Side-chain replacements in a nanobody against a DUF4406 domain-containing protein

An arginine on a helix of the target, a DUF4406 domain-containing protein from Prevotellaceae, lies at the centre of the site examined here. The starting nanobody surrounds it with framework residues and all three complementarity-determining regions (CDRs). All structures and outcomes below are computed, and none has been tested in the laboratory.

Target sequence: MRNKKTRKARVYISGPMSGRTKKDYMLHFHRIEQLIRESDEQPVNPTRMWGILQPLFERIPYKYQVILDCLFLASCDEICLLKGHESSRGCALEKEVARWLNLRFCYE

Starting nanobody sequence: DVQLVESGGGLVQPGGSLRLSCAASGDISSINDMGWYRQAPGKQRELVATILSSGFTAYADSVKGRFTISRDNAKNTVYLQMNSLRPEDTAVYYCNAMRRTGRGKVSSYWGQGTLVTVSS

Predicted complex (target, then binder):
């Protein structure tokens, strides 16, 4: 039966933030988010996925931020790795979790 | 493949204006997004402006209100109108195009760059 619509693939955006200004990485993540949205997929963008709680989320210790972000990653079908991911500790952890979860990998 | 050719760079005084053009050719039917990056000497390349095939645009805060990205679909050309130029806008400006086909594929294409120098 092909008349039921399957849910959109959920694509987690993983890219470097440390060593970059917030304005720079926010725009970079936003561009990739919109690219994913245009291909009829659901982007999961860690720079804004907490909504109104995002500013409070960003004030907690980094180790807890990473753990909480992995909850979103666990709901995803794909991880999309942005340029510079190779030198980012956050991306390295997200890659390991994505491998354990058998997610599809995409490289920018 | 997709080929991108930038033009319009040059030397301009502070407060002046330039318009950059990026002509796209080749297998362009599935390009979702085009944008402009810039790289100043000794700095990392940064995204300046982007325009989606839908017409939505976004800008870096440092250029918002001064730069305008636009697209001419008939000519497959993207423009960056740069007004109120400052010395800190001096950089090589690169055109970039991106394609997302789903299923874990993103393709990115770059032009050769065009130099913009803002100096008195």
């Amino acid at each position: 039966m092909r008349n039921k619509k399957t849910r959109k693939a959920r694509v987690y955006i993983s890219g470097p933030m440390s060593g970059r200004t917030k304005k720079d990485y926010m725009l970079h993540f936003h561009r990739i988010e919109q690219l994913i949205r245009e291909s009829d997929e659901q982007p999961v963008n860690p720079t804004r996925m907490w909504g109104i709680l995002q500013p409070l989320f960003e004030r907690i210790p980094y180790k807890y931020q990473v753990i909480l972000d992995c909850l979103f990653l666990a709901s995803c079908d794909e991880i999309c790795l942005l340029k510079g991911h190779e030198s980012s500790r956050g991306c390295a952890l997200e890659k390991e979790v994505a491998r354990w979860l058998n997610l599809r990998f995409c490289y920018e | 493949d997709v080929q991108l050719v930038e033009s319009g760079g040059g030397l301009v005084q502070p407060g002046g204006s330039l318009r950059l053009s990026c002509a796209a050719s080749g297998d362009i039917s599935s390009i979702n997004d085009m944008g402009w990056y810039r790289q100043a000497p000794g700095k990392q390349r940064e995204l300046v402006a982007t325009i989606l095939s839908s017409g939505f645009t976004a800008y870096a805060d440092s250029v918002k209100g001064r730069f305008t990205i636009s697209r001419d679909n008939a000519k497959n050309t993207v423009y960056l109108q740069m007004n109120s130029l400052r010395p800190e806008d001096t950089a090589v400006y690169y055109c970039n195009a991106m394609r997302r086909t789903g299923r874990g594929k993103v393709s990115s294409y770059w032009g050769q760059g065009t130099l913009v120098t803002v100096s008195s």

Numbering is sequential along each chain, not by an antibody scheme. The central arginine is target R31, which forms a salt bridge with nanobody D33 and hydrogen bonds with nanobody Y37, T50 and N96. Nanobody CDR3 extends across target L35 to the neighbouring strands. Every replacement is in the nanobody, and each variant is compared with the parent, the best design up to that point.

The first variant combines R to I at position 100 with V to I at position 106, both in CDR3. R100 forms salt bridges with target E41 and E78 and rests on L35, while V106 lies against target L35, C106 and E108. Predicted binding is reduced. The complex has no reliable modelled arrangement, but loss of the salt bridges is a plausible cause.

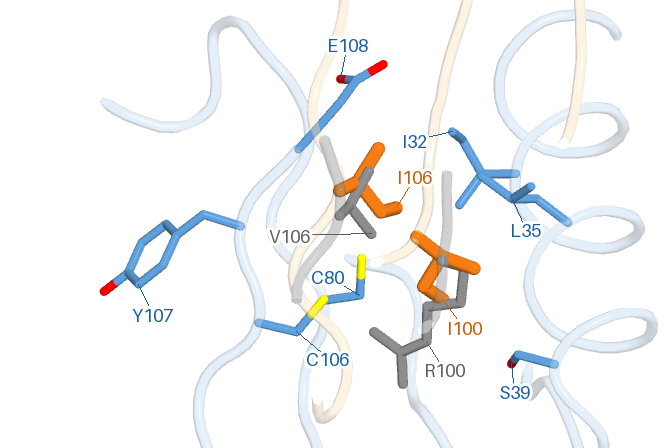
R to I at position 100 and V to I at position 106 near target L35, C106 and E108, with old side chains in gray, new ones in orange and target residues in blue. These views use one predicted model apiece and draw its polar contacts as dashes; some don't hold up in repeat predictions, and the text doesn't count them.

R to I at position 100 is next made alone, removing the arginine that reaches target E41 and E78. The modelled interface deteriorates sharply, and the nanobody's placement is again uncertain. Isoleucine can offer hydrophobic contact to target L35, but nothing to the two carboxylates.

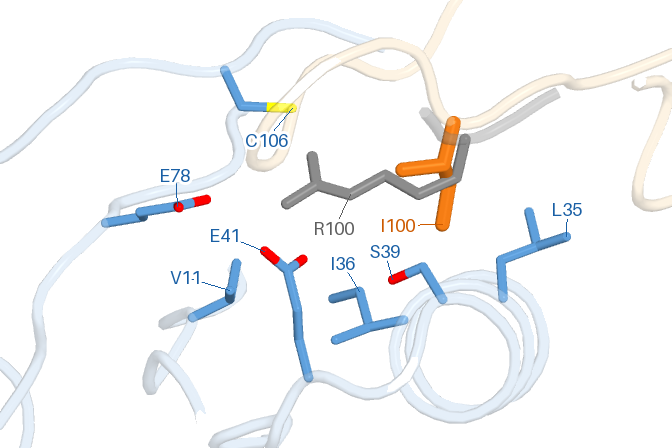
R to I at position 100, with target L35, E41 and E78.

R to N at position 100 puts a short, neutral amide in place of the same salt-bridging arginine. This variant is predicted to bind much more weakly, with no dependable binding geometry. Polarity alone seems insufficient, which suggests that the position needs arginine's reach, its charge or both.

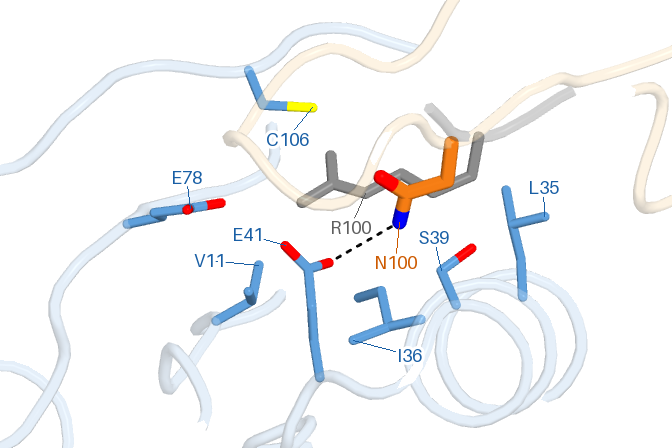
R to N at position 100, with target L35, E41 and E78.

G to L at position 104 adds a side chain where the CDR3 backbone hydrogen bonds to target E78. Predicted binding is greatly reduced, and no well-defined complex emerges. Leucine may crowd the target's strands or disfavour a backbone conformation that glycine adopts easily.

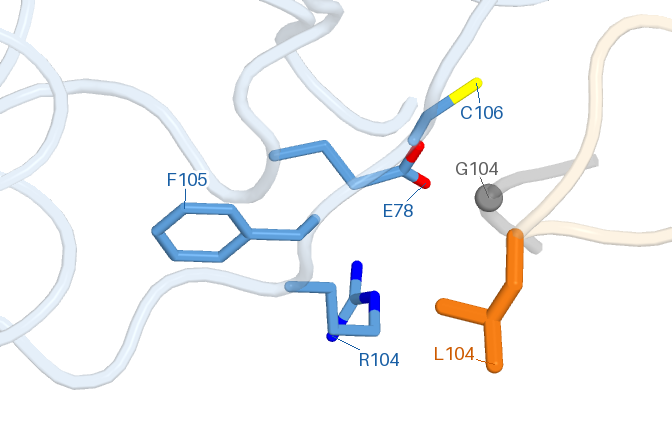
G to L at position 104, with target E78, R104, F105 and C106.

Another variant pairs L to E at position 52 in CDR2 with G to R at position 102 in CDR3. L52 sits against target Q34 and E38, whereas G102 has no consistent target contact. The modelled interface deteriorates severely, and its geometry cannot be trusted. A glutamate beside target E38 could be repelled, although the loss of the glycine may also contribute.

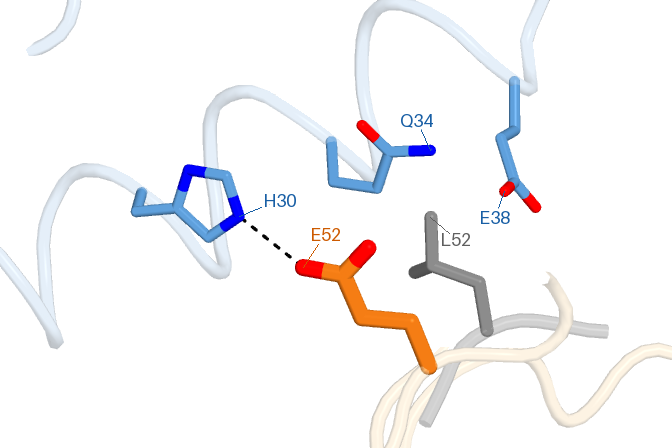
L to E at position 52, with target H30, Q34 and E38.

G to L at position 102 changes only that glycine, which has no regular partner on the target. The variant is predicted to bind more weakly and is not placed with confidence. Contacts do not explain this, but CDR3 may need glycine's flexibility here. The starting design remains the parent.

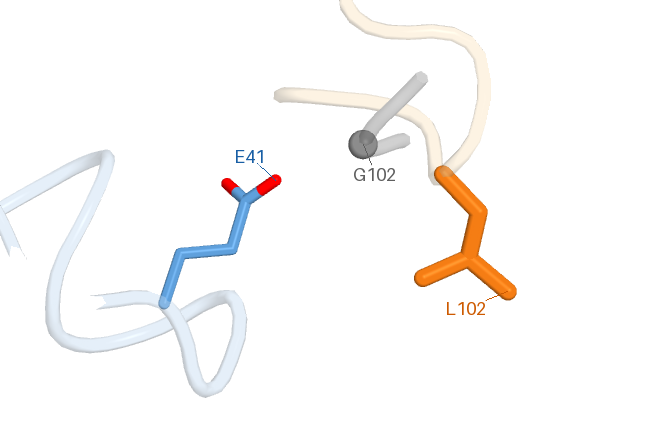
G to L at position 102, with target E41.

T to Y at position 50 enlarges a CDR2 residue that touches target R31 and hydrogen bonds to it. Predicted binding is improved, and this variant becomes the parent. Y50 gives up the hydrogen bond to R31 but forms one with target H30, and it lies against both residues. The ring probably covers more of the helix than threonine can, while its hydroxyl reaches a new partner.

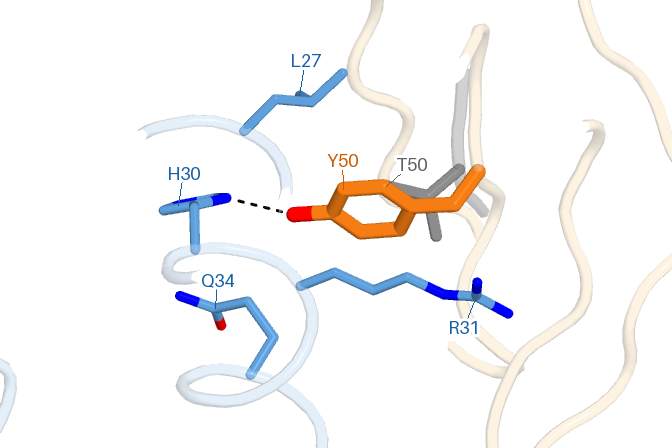
T to Y at position 50, with target L27, H30, R31 and Q34.

K to N at position 105 replaces a CDR3 lysine that only grazes target C106. Predicted binding is essentially unchanged, and the parent is retained. N105 and the backbone of nanobody V106 both hydrogen bond to the backbone of target Y107, but V106 loses its packing on target C106. The gains and the loss may cancel.

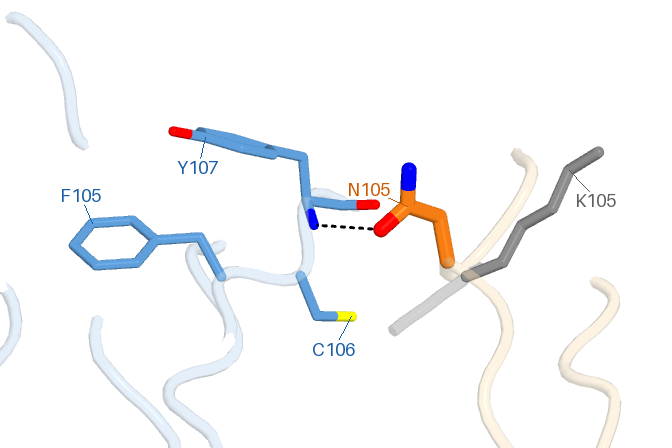
K to N at position 105, with target F105, C106 and Y107.

V to I at position 106, on its own, adds a carbon to the side chain resting on target L35 and C106. The modelled interface is about as good as before, so the replacement is not kept. I106 touches the same residues, and either branched hydrophobic side chain appears to fit.

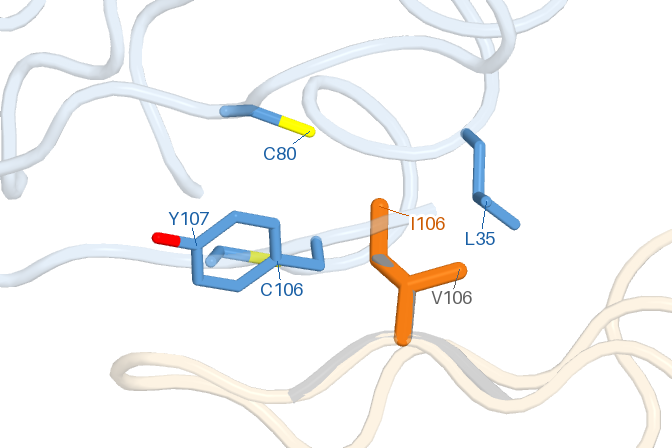
V to I at position 106, with target L35, C80, C106 and Y107.

Y to V at position 50 is then combined with N to T at position 96 in CDR3. Y50 contacts target H30 and R31, and N96 hydrogen bonds to R31. Predicted binding is reduced by a wide margin, leaving no credible model of the complex. Both side chains become shorter and may no longer reach their partners on the helix, though their effects cannot be separated.

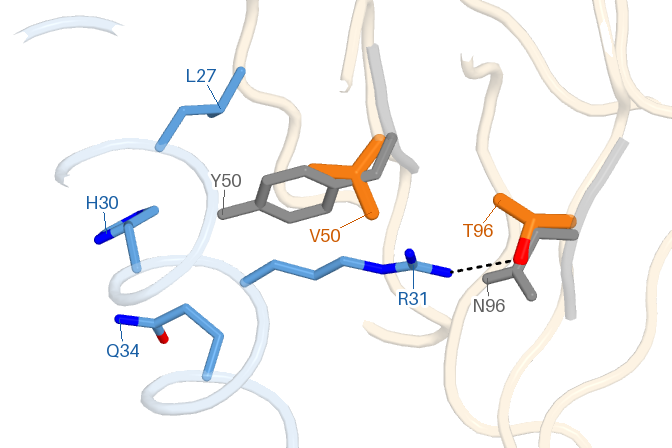
Y to V at position 50 and N to T at position 96, with target L27, H30, R31 and Q34.

The next variant carries Y to K at position 59 in CDR2 and M to L at position 98 in CDR3. Y59 makes marginal contact with target L27, and M98 packs against target R31, I32 and L35. The modelled interface improves, and both replacements are carried forward. K59 remains peripheral, while L98 keeps R31 and L35 but no longer packs on I32. The contacts offer no clear explanation. The less flexible leucine may sit better on the helix, but either replacement could be responsible.

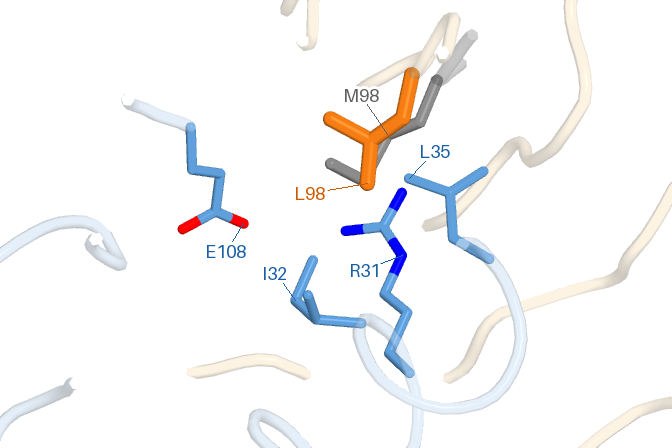
M to L at position 98, with target R31, I32, L35 and E108.

D to S at position 33 in CDR1 is made together with L to Q at position 52. D33 packs on target R31 and forms a salt bridge with it, and L52 lies on target Q34 and E38. This variant is predicted to bind more tightly and becomes the new parent. S33 hydrogen bonds to R31, Q52 keeps leucine's contacts while adding a hydrogen bond to E38, and nanobody F56 gains packing on Q34. A neutral amide plausibly suits this polar, acidic patch better than leucine or glutamate. Neither replacement can be credited alone, but the salt bridge to R31 is evidently dispensable in this combination.

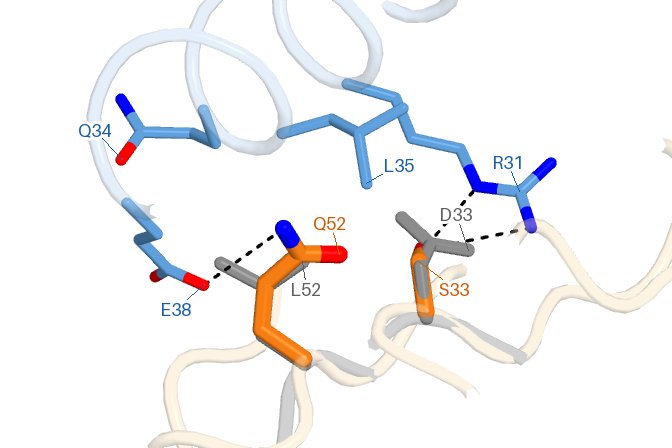
D to S at position 33 and L to Q at position 52, with target R31, Q34, L35 and E38.

R to S at position 103 in CDR3 is paired with K to N at position 105. R103 lies against target R104 despite their like charges, and K105 brushes target C106. Predicted binding is reduced, and the parent stands. S103 makes only faint contact with target E41, E78 and R104. The hydrogen bonds to the target Y107 backbone reappear, but nanobody G104 loses its bond to E78, and nanobody Y50 and V106 lose packing on H30 and C106, respectively. Since N105 was neutral in an earlier parent, losing R103 is the likelier cause, perhaps because its packing outweighs the repulsion.

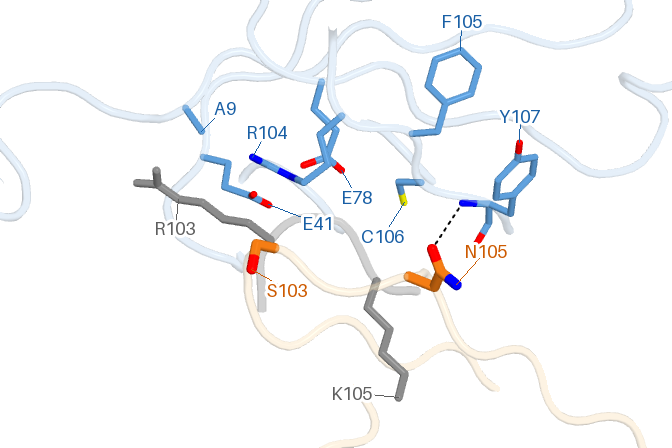
R to S at position 103 and K to N at position 105, with target E41, E78, R104, C106 and Y107.

F to Y at position 56 adds a hydroxyl to a CDR2 ring that rests on target H30 and Q34. Predicted binding stays about the same, and phenylalanine is retained. Y56 has the same partners, while nanobody Q52 loses its hydrogen bond to target E38. The hydroxyl appears to bring no net benefit.

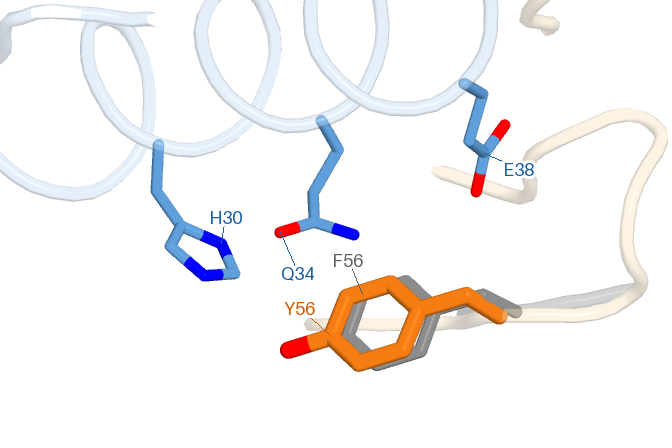
F to Y at position 56, with target H30, Q34 and E38.

R to I at position 100 and V to I at position 106 are revisited in the current parent. R100 still pairs with target E41 and E78, and V106 touches target L35, C106 and E108. The modelled interface deteriorates, and the pair is discarded. This time the contacts can be read: I100 keeps L35 but forms no salt bridges, and I106 keeps valine's partners and adds a backbone hydrogen bond to target Y107. Nanobody Y37 gains a bond to target H28, but nanobody G104 loses its bond to E78, and Q52 loses its packing on Q34 and its bond to E38. With the earlier single replacements, this points to R100 as an anchor.

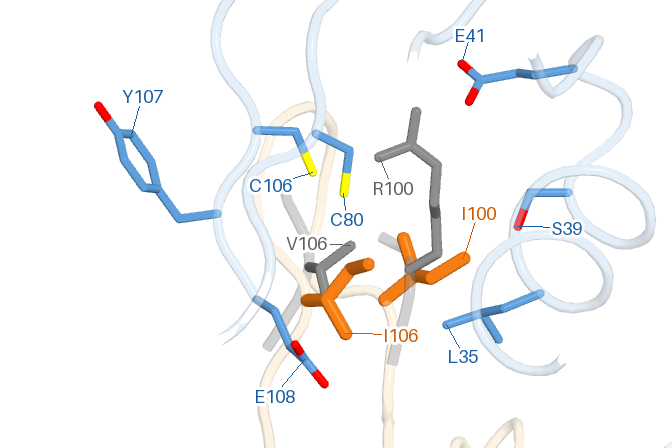
R to I at position 100 and V to I at position 106, with target L35, E41, C106 and E108.

S to D at position 108 introduces a negative charge at a CDR3 position in light contact with target K83 and E108. The variant is predicted to bind more weakly and is not adopted. D108 forms a salt bridge with K83, but nanobody Y37 loses its hydrogen bond to target R31 and Y50 its packing on H30. The peripheral pairing may shift the nanobody at the expense of central contacts, and the nearby target E108 may also repel the aspartate.

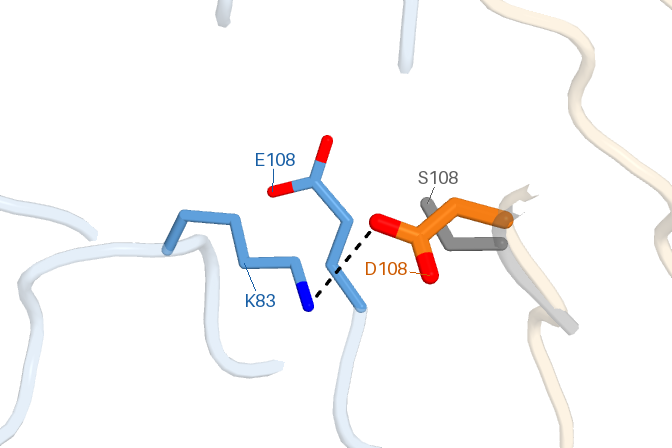
S to D at position 108, with target K83 and E108.

The best design overall carries D to S at position 33, T to Y at position 50, L to Q at position 52, Y to K at position 59 and M to L at position 98. Its predicted binding is greatly improved over the start, although confidence in the modelled interface is only moderate.

Final nanobody sequence: DVQLVESGGGLVQPGGSLRLSCAASGDISSINSMGWYRQAPGKQRELVAYIQSSGFTAKADSVKGRFTISRDNAKNTVYLQMNSLRPEDTAVYYCNALRRTGRGKVSSYWGQGTLVTVSS

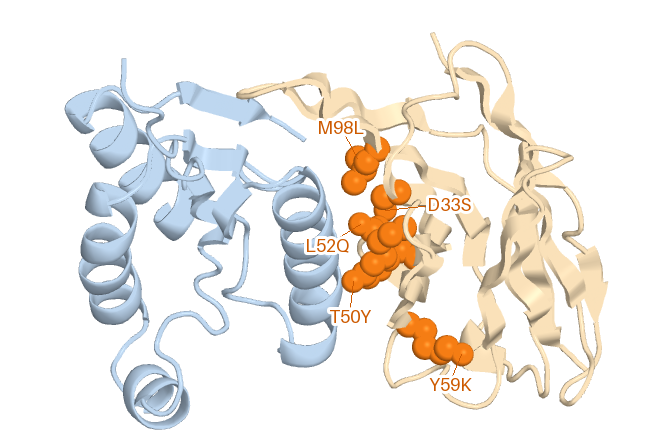
The whole final complex, with the target in pale blue, the nanobody in pale orange and side chains that differ from the start as orange spheres.

The predictions favour a binder that covers the target helix around R31 and holds on to the acidic strand residues beside it. On the helix, the clearest preference is for tyrosine at nanobody position 50, packing on target L27, H30 and R31 and hydrogen bonding to H30. In the best model, neutral polar side chains at positions 33, 37 and 96 bond to target R31, and glutamine 52 and serine 54 bond to target E38. An aromatic ring at position 56 covers target H30 and Q34, while leucine at 98 and valine or isoleucine at 106 cover target L35. On the strands, the predictions favour arginine at position 100 for target E41 and E78, glycine at 102 and 104, and probably arginine at 103. They disfavour removing the charge at 100, adding bulk at either glycine and, less certainly, shortening 50 and 96 together or placing an acid near target E38. New peripheral hydrogen bonds and salt bridges bring no predicted gain when established contacts are lost with them.